Engineer: The target is a bacterial acylphosphatase: MARARFVVQGRVQGVGFRWFVLREARRLGLVGVARNLADGTVEVLAEGRDEAVAELARALSRGPSMAQVERVDKSDLPREVNLPNSFETD

The starting antibody Fv, numbered sequentially along each chain, is: VH: DVQLVESGGGLVQPGGSRKLSCSASGFTFSDHEMHWVRQAPEKGLEWVAYINAGGGGAYYADTVKGRFTISRDDPKNTLFLQMTSLRSEDTAMYYCVRLPVDTPNGLTDFWGQGTTLTVSS VL: DIVMTQATSSVPVTPGESVSISCRSSKSNKYLSLYQSLYWFLQRPGQSPQLLIYRASNRASGVPDRFSGSGSGTAFTLTISRLEAEDVGVYYCMQNLNRQVTFGAGTKLELK

Co-folded model of the target and the binder:
Amino acid sequence: MARARFVVQGRVQGVGFRWFVLREARRLGLVGVARNLADGTVEVLAEGRDEAVAELARALSRGPSMAQVERVDKSDLPREVNLPNSFETD
Amino acid sequence: DVQLVESGGGLVQPGGSRKLSCSASGFTFSDHEMHWVRQAPEKGLEWVAYINAGGGGAYYADTVKGRFTISRDDPKNTLFLQMTSLRSEDTAMYYCVRLPVDTPNGLTDFWGQGTTLTVSS
Amino acid sequence: DIVMTQATSSVPVTPGESVSISCRSSKSNKYLSLYQSLYWFLQRPGQSPQLLIYRASNRASGVPDRFSGSGSGTAFTLTISRLEAEDVGVYYCMQNLNRQVTFGAGTKLELK
Repeated sequence: MARARFVVQGRVQGVGFRWFVLREARRLGLVGVARNLADGTVEVLAEGRDEAVAELARALSRGPSMAQVERVDKSDLPREVNLPNSFETD
Repeated sequence: DVQLVESGGGLVQPGGSRKLSCSASGFTFSDHEMHWVRQAPEKGLEWVAYINAGGGGAYYADTVKGRFTISRDDPKNTLFLQMTSLRSEDTAMYYCVRLPVDTPNGLTDFWGQGTTLTVSS
Repeated sequence: DIVMTQATSSVPVTPGESVSISCRSSKSNKYLSLYQSLYWFLQRPGQSPQLLIYRASNRASGVPDRFSGSGSGTAFTLTISRLEAEDVGVYYCMQNLNRQVTFGAGTKLELK
């Protein structure tokens, strides 16, 4: 079981990125959220099997066809952060 | 129309086993997490278990952990609850539930009509 | 685990009045700093439960505007204005976080 925070930089807002993440996360059986941050990045919080979180990380580096992903920063997600029981967008 | 129809309840002896089924229609079953919620006679609602849409995870209330197994057959649009080591306190109406998800037209839920399990000597 | 408490088990009511029902959680239901994982359900006599309010304050599809939800963090309220006879039944709060789902014990509204 892994808990991770991803911050995705590049041309990633307004290009269907959060919907792309939602589809991938649900296919992988992950819970969490994808949201736009004020600095132009997309934040992804995810929890699930180690293999599923790793596959999500690879999907984030690709992104949907209209995105240009420049960088994906991964960090551990603190235990005190509440996550929903599904995968949502904000 | 979304429909959830539970079956498989009835009378069972303590220590026995029973498998509940829920037939789903009117939506893409494989896209949704699914839940079992139970209600003992003249008591409140108690969540039992859920299973993720991707099939990657199943989660249980502490009261049933180790005795109950939630599963799904997506090609058949069917949710299951395998129950073992049944106790009198498992006597309840069991509901199949699709809990709230965002839709373009707002958020709602769907509940079946329930199937009654009675655990008694 | 998060415990959901509805301190009042029963409230006698008269059609036309306004009624408030309280729910408390043992830990904050906030997620994403903006959202509250707090849901209200109504179970009318002989029926399955139905969703009234999601994320503390949003009415579910088809729910009349006399139902409203408020509160944040650990304290939440469902208010029914201009109560109708069909509004009798048991009201449950629920939270849906951290791979657990928890219902309150319920508050029954019944005609005087």

Analyst: Every structure and outcome here comes from prediction, not measurement.

Engineer: Should light-chain p.Tyr35His + p.Gln100Arg be considered a downgrade from the starting design?

Analyst: No, it is predicted to be essentially a lateral move. Light-chain position 35, in CDR-L1, only grazes target Asp90 with either ring. Position 100, in CDR-L3, hydrogen-bonds to target Asn85 through its backbone, which arginine can also supply. The starting design remains the template, the best so far, on which the next mutant is built.

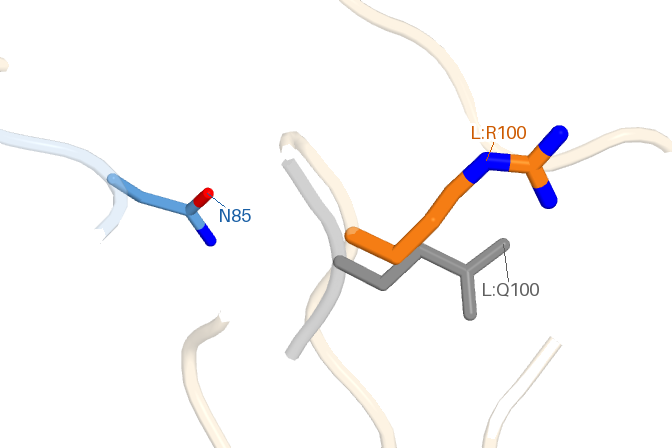
Light-chain p.Gln100Arg beside target Asn85, with the old side chain gray, the new one orange and the target blue. The close-ups each come from a single predicted structure, whose polar contacts are dashed; some don't hold up in repeat predictions, and the text doesn't count them.

Engineer: How would light-chain p.Tyr31Leu change the interaction with the target?

Analyst: It would be expected to weaken it. This CDR-L1 tyrosine rests against target Asn82 and Pro84, and leucine may be a poor substitute for its broad, flat ring. The mutant cannot be placed reliably, so its contacts are unknown. The tyrosine stays.

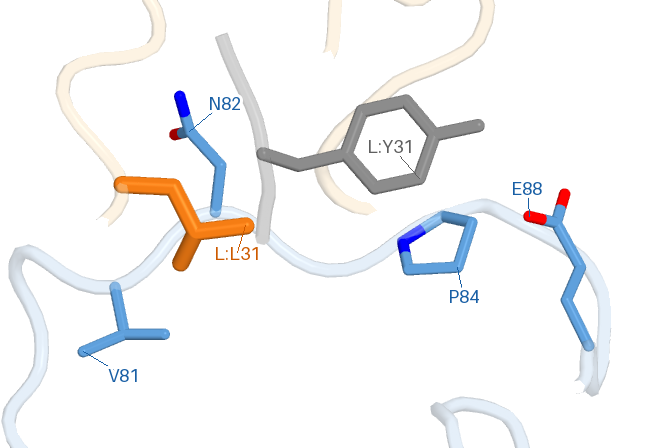
Light-chain p.Tyr31Leu, laid onto the template's pose, near target Asn82, Pro84 and Glu88.

Engineer: After heavy-chain p.Asn52Tyr, how well does this antibody bind?

Analyst: Far better than before, by prediction. The CDR-H2 asparagine hydrogen-bonds to the backbone of target Gly29. Tyrosine lies across target Gly29, Leu30, Val31 and Ser86 and bonds to the backbones of Leu30 and Phe87, so its ring and hydroxyl seem to bridge two stretches of the target. Heavy-chain Glu33 also gains a hydrogen bond to target Ser86, and heavy-chain Pro104 meets target Trp19. This mutant becomes the template.

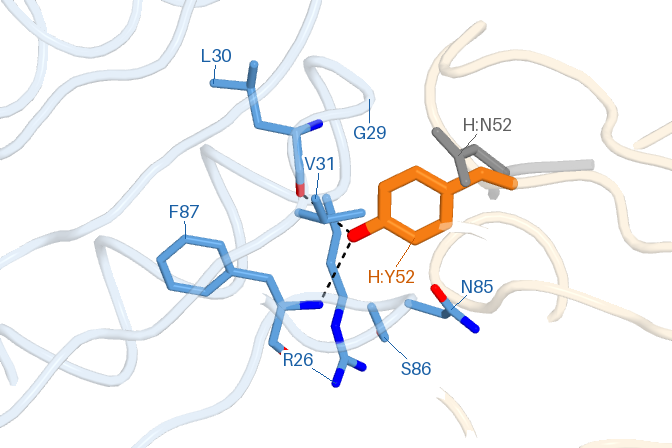
Heavy-chain p.Asn52Tyr among target Gly29, Leu30, Val31, Ser86 and Phe87.

Engineer: What's the verdict on light-chain p.Ser28Leu + p.Asn96Tyr?

Analyst: Unfavourable, with much weaker predicted binding. In the template, the light-chain Ser28 backbone bonds to target Asn82, while light-chain Asn96 nestles against target Asn85 and hydrogen-bonds to it. Tyrosine may be too bulky for that polar fit, but the mutant has no dependable structure, and either mutation could be responsible.

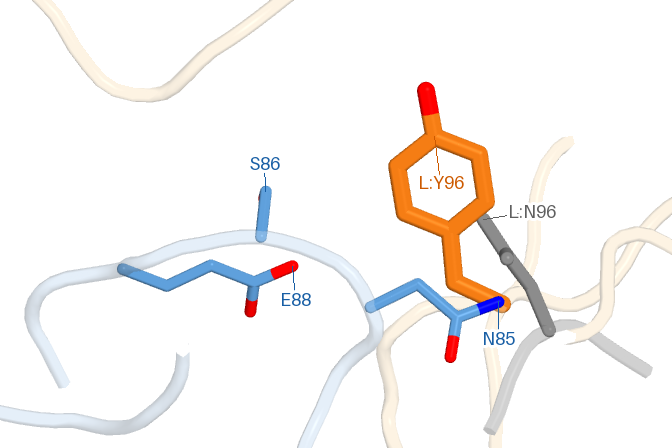
Light-chain p.Asn96Tyr near target Asn85, Ser86 and Glu88.

Engineer: If we make heavy-chain p.Asp102Glu + light-chain p.Leu32Thr + light-chain p.Gln100Thr, do we lose affinity?

Analyst: No, we are predicted to gain it. In CDR-H3, heavy-chain Glu102 keeps the hydrogen bonds to target Arg26 and the Thr89 backbone, adds one to the Thr89 side chain, and avoids aspartate's close approach to the like charge of target Glu88. Light-chain Thr32 still touches target Val33 and now hydrogen-bonds to Asp90, while light-chain Thr100 retains the backbone bond to target Asn85. Nearby, light-chain Tyr31 gains packing against target Val33 and Glu88. Better polar matching may explain the gain, though no single mutation can be credited. All three enter the template.

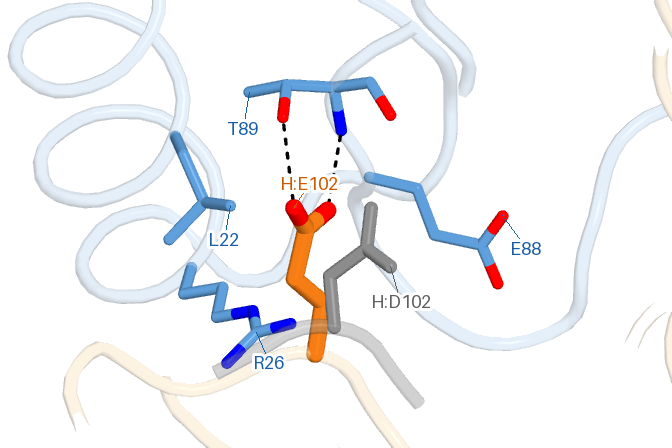
Heavy-chain p.Asp102Glu with target Leu22, Arg26, Glu88 and Thr89.

Engineer: Is light-chain p.Arg55Gln + p.Asn98Glu a downgrade from that template?

Analyst: Yes, a large predicted downgrade. Light-chain Arg55, in CDR-L2, forms a salt bridge with target Glu88 that neutral glutamine cannot make. Light-chain Asn98 hydrogen-bonds along the target loop at Asn82, Leu83 and Asn85, where a longer, charged glutamate may fit poorly. The mutant's placement is too uncertain to show which matters more.

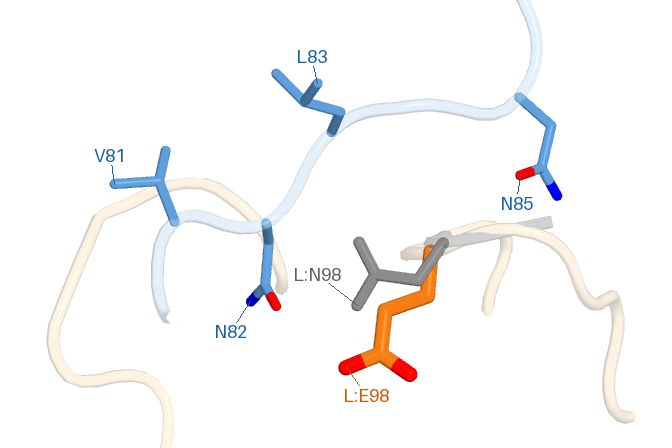
Light-chain p.Asn98Glu, laid onto the template's pose, beside target Asn82, Leu83 and Asn85.

Engineer: How would heavy-chain p.Val101Ala change the interaction?

Analyst: It likely wouldn't, according to the prediction. This CDR-H3 valine only brushes target Arg26 and Ser86, so little seems lost when alanine makes no lasting contact. Heavy-chain Glu102 gains a salt bridge to target Arg26, while heavy-chain Pro104 leaves target Trp19. The template keeps valine.

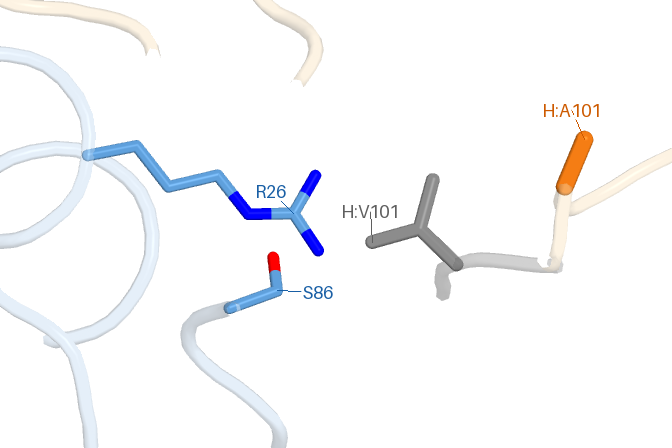
Heavy-chain p.Val101Ala near target Arg26 and Ser86.

Engineer: After heavy-chain p.Gly54Asp, how well does it bind?

Analyst: Much less well, the prediction suggests. This CDR-H2 glycine makes a backbone-to-backbone hydrogen bond with target Gly29, whereas aspartate merely skims target Arg26 and Arg27. Heavy-chain Glu33, Tyr50 and Tyr52 also lose hydrogen bonds to target Ser86, Asn85 and Phe87, respectively. In this setting, the added side chain apparently unsettles its neighbours.

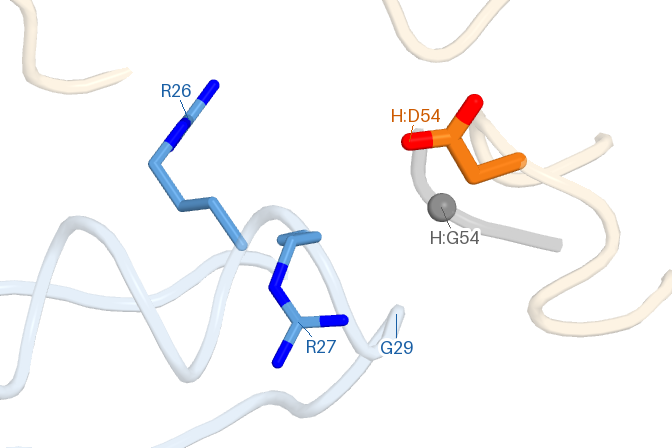
Heavy-chain p.Gly54Asp near target Arg26, Arg27 and Gly29.

Engineer: What's the verdict on heavy-chain p.Gly54Ser + light-chain p.Tyr31Gly + light-chain p.Leu97Phe?

Analyst: Unfavourable: computed binding falls sharply. Heavy-chain Ser54 trades the bond to target Gly29 for one to the Arg27 backbone, and light-chain Phe97 touches target Asn82 as leucine does. Light-chain Gly31 gives up tyrosine's contacts with target Val33, Pro84 and Glu88 and scarcely reaches Asn82. Losing that ring is a plausible cause, given the leucine mutant there, but it isn't isolated here.

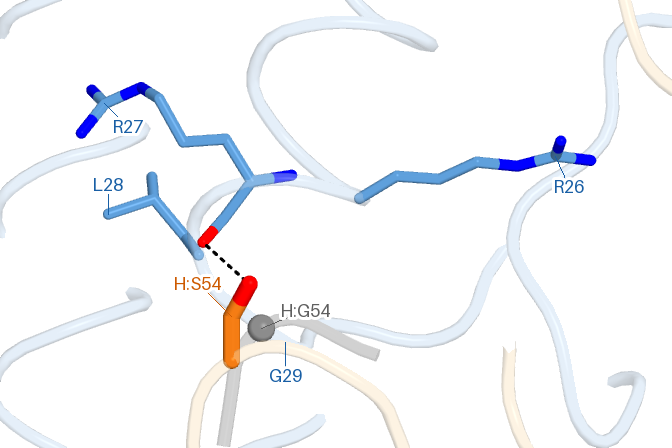
Heavy-chain p.Gly54Ser beside target Arg26, Arg27, Leu28 and Gly29.

Engineer: If we make heavy-chain p.Tyr52His + light-chain p.Arg99Gln, do we lose affinity?

Analyst: Yes, predicted affinity falls a long way. Heavy-chain His52 only grazes the target, without tyrosine's bonds to the target Leu30 and Phe87 backbones. Light-chain Gln99 keeps its backbone bond to target Asn85 but loses arginine's salt bridge to Glu47 and packing against Val31. Both the shorter reach and the missing charge could contribute.

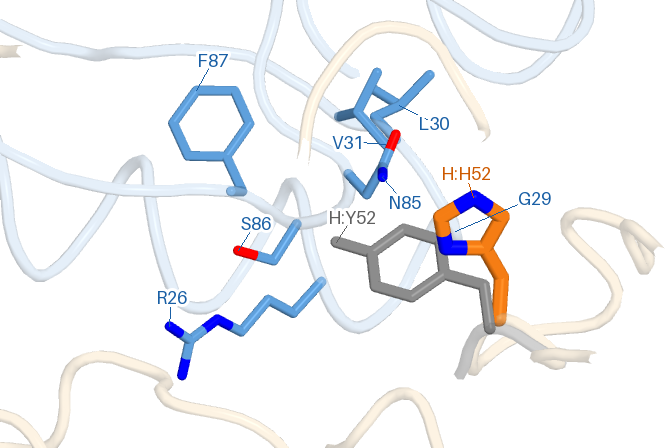
Heavy-chain p.Tyr52His among target Gly29, Leu30, Val31, Asn85 and Phe87.

Engineer: Should light-chain p.Ser28Ile + p.Leu34Gly + p.Arg55Phe count as a downgrade?

Analyst: Yes, a severe one is predicted, and the antibody docks differently. Light-chain Ile28 lacks serine's backbone bond to target Asn82, and light-chain Gly34 loses a faint contact with target Asp90. Light-chain Phe55 lies against target Ser65 and Met66, with the Glu88 salt bridge gone. That bridge again looks valuable, although other mutations accompany its loss both times.

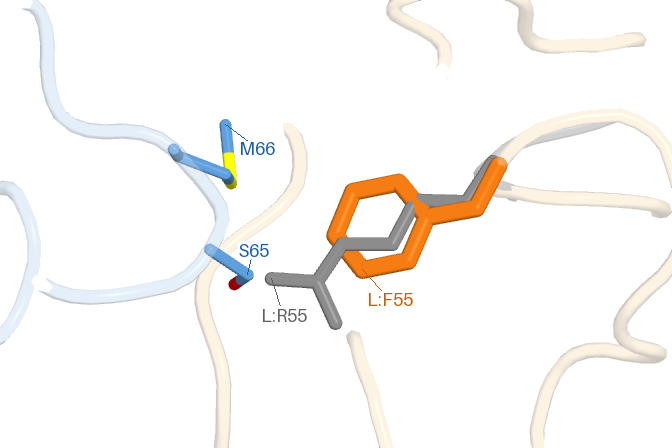
Light-chain p.Arg55Phe near target Ser65 and Met66, with the template laid onto the mutant's pose.

Engineer: How would heavy-chain p.Tyr52Ser + light-chain p.Leu97Ile change the interaction?

Analyst: It would weaken it greatly, as modelled. Light-chain Ile97 preserves the contact with target Asn82, but heavy-chain Ser52 hardly reaches target Gly29, and heavy-chain Glu33 and Gly54 lose their hydrogen bonds. The tyrosine looks like the costlier loss, since serine offers a hydroxyl without a ring to carry it across the surface.

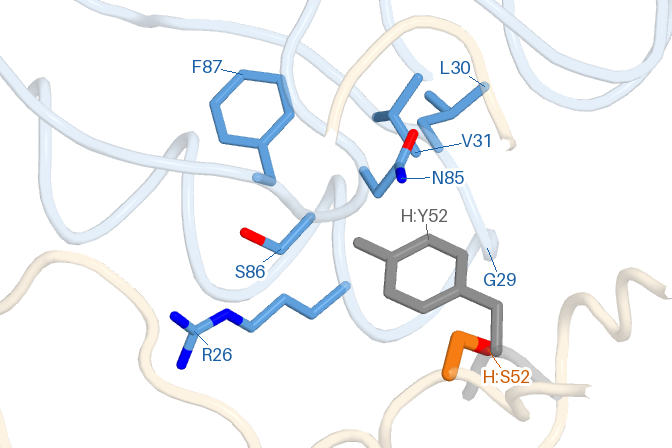
Heavy-chain p.Tyr52Ser with target Gly29, Leu30, Val31, Ser86 and Phe87.

Engineer: After heavy-chain p.Tyr50Thr + p.Gly54Asp, how well does it bind?

Analyst: Probably better than before, going by the prediction. Heavy-chain Thr50 gives up tyrosine's contacts with target Asn85, and heavy-chain Tyr52 takes over the bond to that backbone while releasing target Gly29 and the Leu30 bond. Heavy-chain Asp54 now sits against target Leu28 and engages Arg49 through a salt bridge and a backbone hydrogen bond. Since the same aspartate fares badly alone, the smaller residue at heavy-chain 50 probably lets CDR-H2 settle differently. Both mutations join the template.

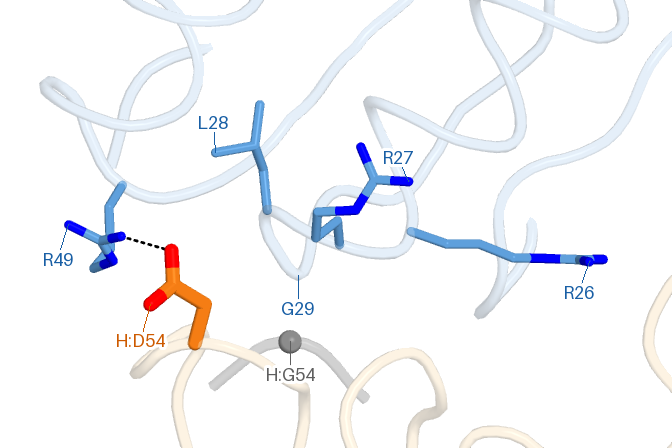
Heavy-chain p.Gly54Asp with target Arg27, Leu28, Gly29 and Arg49.

Engineer: What's the verdict on light-chain p.Thr100Pro?

Analyst: Unfavourable, with far weaker computed binding. Glutamine, arginine and threonine here all make a backbone hydrogen bond to target Asn85. Proline has no amide hydrogen and restricts the backbone, which likely explains why that bond disappears. Light-chain Tyr31 also loses packing, and light-chain Asn98 loses a bond to target Leu83.

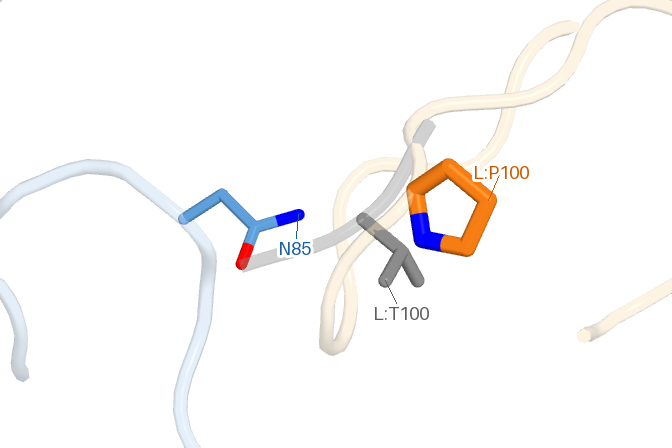
Light-chain p.Thr100Pro beside target Asn85.

Engineer: If we make heavy-chain p.Asp54Ser + light-chain p.Thr32Val, do we lose affinity?

Analyst: No, affinity is expected to hold about level. Heavy-chain Ser54 loses the salt bridge but keeps the contact with target Leu28 and the backbone bond to Arg49, adding a bond to the Arg27 backbone. Light-chain Val32 stays on target Val33 and exchanges Asp90 for Leu45. The aspartate's charge seems dispensable in this combination. The template is unchanged.

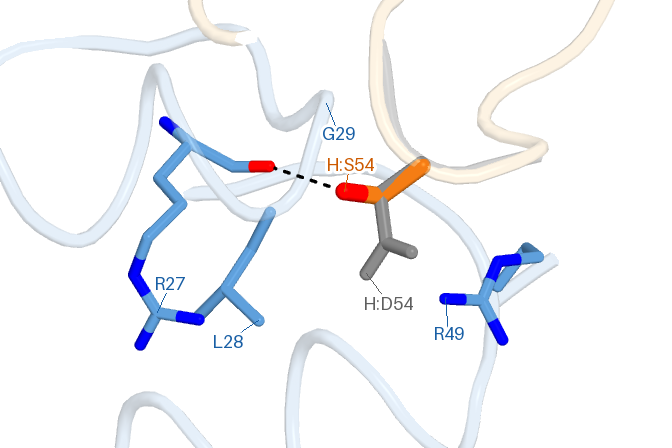
Heavy-chain p.Asp54Ser with target Arg27, Leu28, Gly29 and Arg49.

Engineer: Would heavy-chain p.Asp31Pro be a downgrade from the template?

Analyst: No, the prediction is essentially a lateral move. In CDR-H1, aspartate lightly touches target Arg26 and Arg27, while proline rests against Arg26. That gain may be offset as heavy-chain His32 leaves target Arg26 and heavy-chain Asp54 loses its salt bridge. The mutation isn't carried forward.

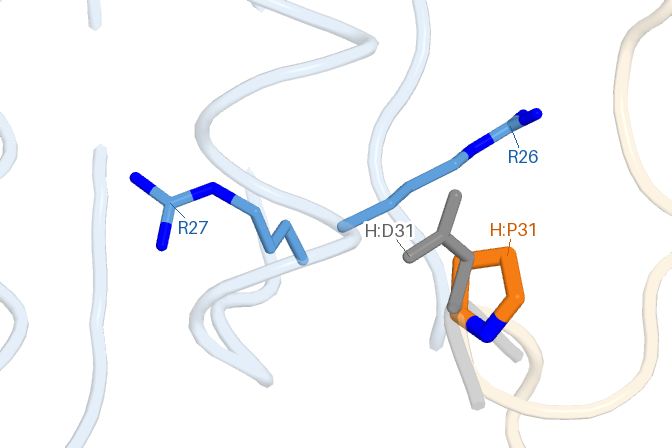
Heavy-chain p.Asp31Pro near target Arg26 and Arg27.

Engineer: How would heavy-chain p.Gly55Lys + heavy-chain p.Glu102Arg + light-chain p.Leu34Lys change the interaction?

Analyst: It is predicted to weaken it drastically. Heavy-chain Lys55 touches target Arg49 but loses glycine's backbone bond to it. Heavy-chain Arg102 keeps none of glutamate's contacts with target Leu22, Arg26, Glu88 and Thr89. A new salt bridge from light-chain Lys34 to target Asp90 doesn't compensate. Positive charge near the target's arginines may be the trouble, though added bulk could matter too.

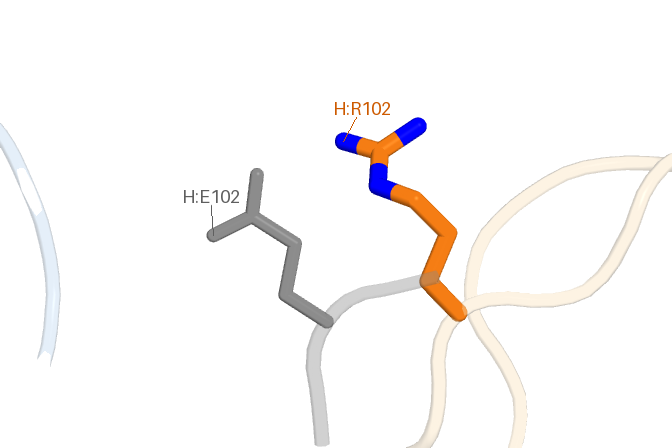
Heavy-chain p.Glu102Arg, with the template laid onto the mutant's pose and no target residue close enough to draw.

Engineer: Which design is best overall?

Analyst: The one carrying heavy-chain p.Tyr50Thr + p.Asn52Tyr + p.Gly54Asp + p.Asp102Glu and light-chain p.Leu32Thr + p.Gln100Thr. Its interface is confidently modelled, and it is predicted to bind far better than the start. Its sequence is: VH: DVQLVESGGGLVQPGGSRKLSCSASGFTFSDHEMHWVRQAPEKGLEWVATIYADGGGAYYADTVKGRFTISRDDPKNTLFLQMTSLRSEDTAMYYCVRLPVETPNGLTDFWGQGTTLTVSS VL: DIVMTQATSSVPVTPGESVSISCRSSKSNKYTSLYQSLYWFLQRPGQSPQLLIYRASNRASGVPDRFSGSGSGTAFTLTISRLEAEDVGVYYCMQNLNRTVTFGAGTKLELK

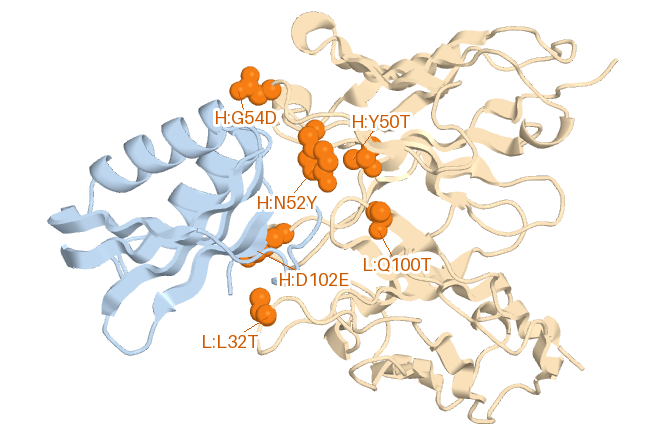
The final complex, with the target pale blue, the antibody pale orange and side chains that differ from the start as orange spheres.

Engineer: What does this target want from a binder?

Analyst: The predictions favour a light chain that follows the target loop from Asn82 to Asn85, using a tyrosine ring at light-chain 31, asparagines at 96 and 98, and a free backbone amide at 100. They also support keeping light-chain Arg55 and Arg99 opposite target Glu88 and Glu47. The evidence for those asparagines and arginines comes from combined mutations.

On the heavy chain, the clearest preference is tyrosine at 52, spanning target Val31 and the Asn85 region. Heavy-chain Glu102 appears suited to target Arg26 and Thr89. With threonine at heavy-chain 50, aspartate or serine at 54 can reach target Leu28 and Arg49, alongside heavy-chain Gly55.

The predictions disfavour shrinking heavy-chain Tyr52 or light-chain Tyr31, proline at light-chain 100, aspartate at heavy-chain 54 while Tyr50 remains and, less certainly, bulky positive residues facing the target's arginines.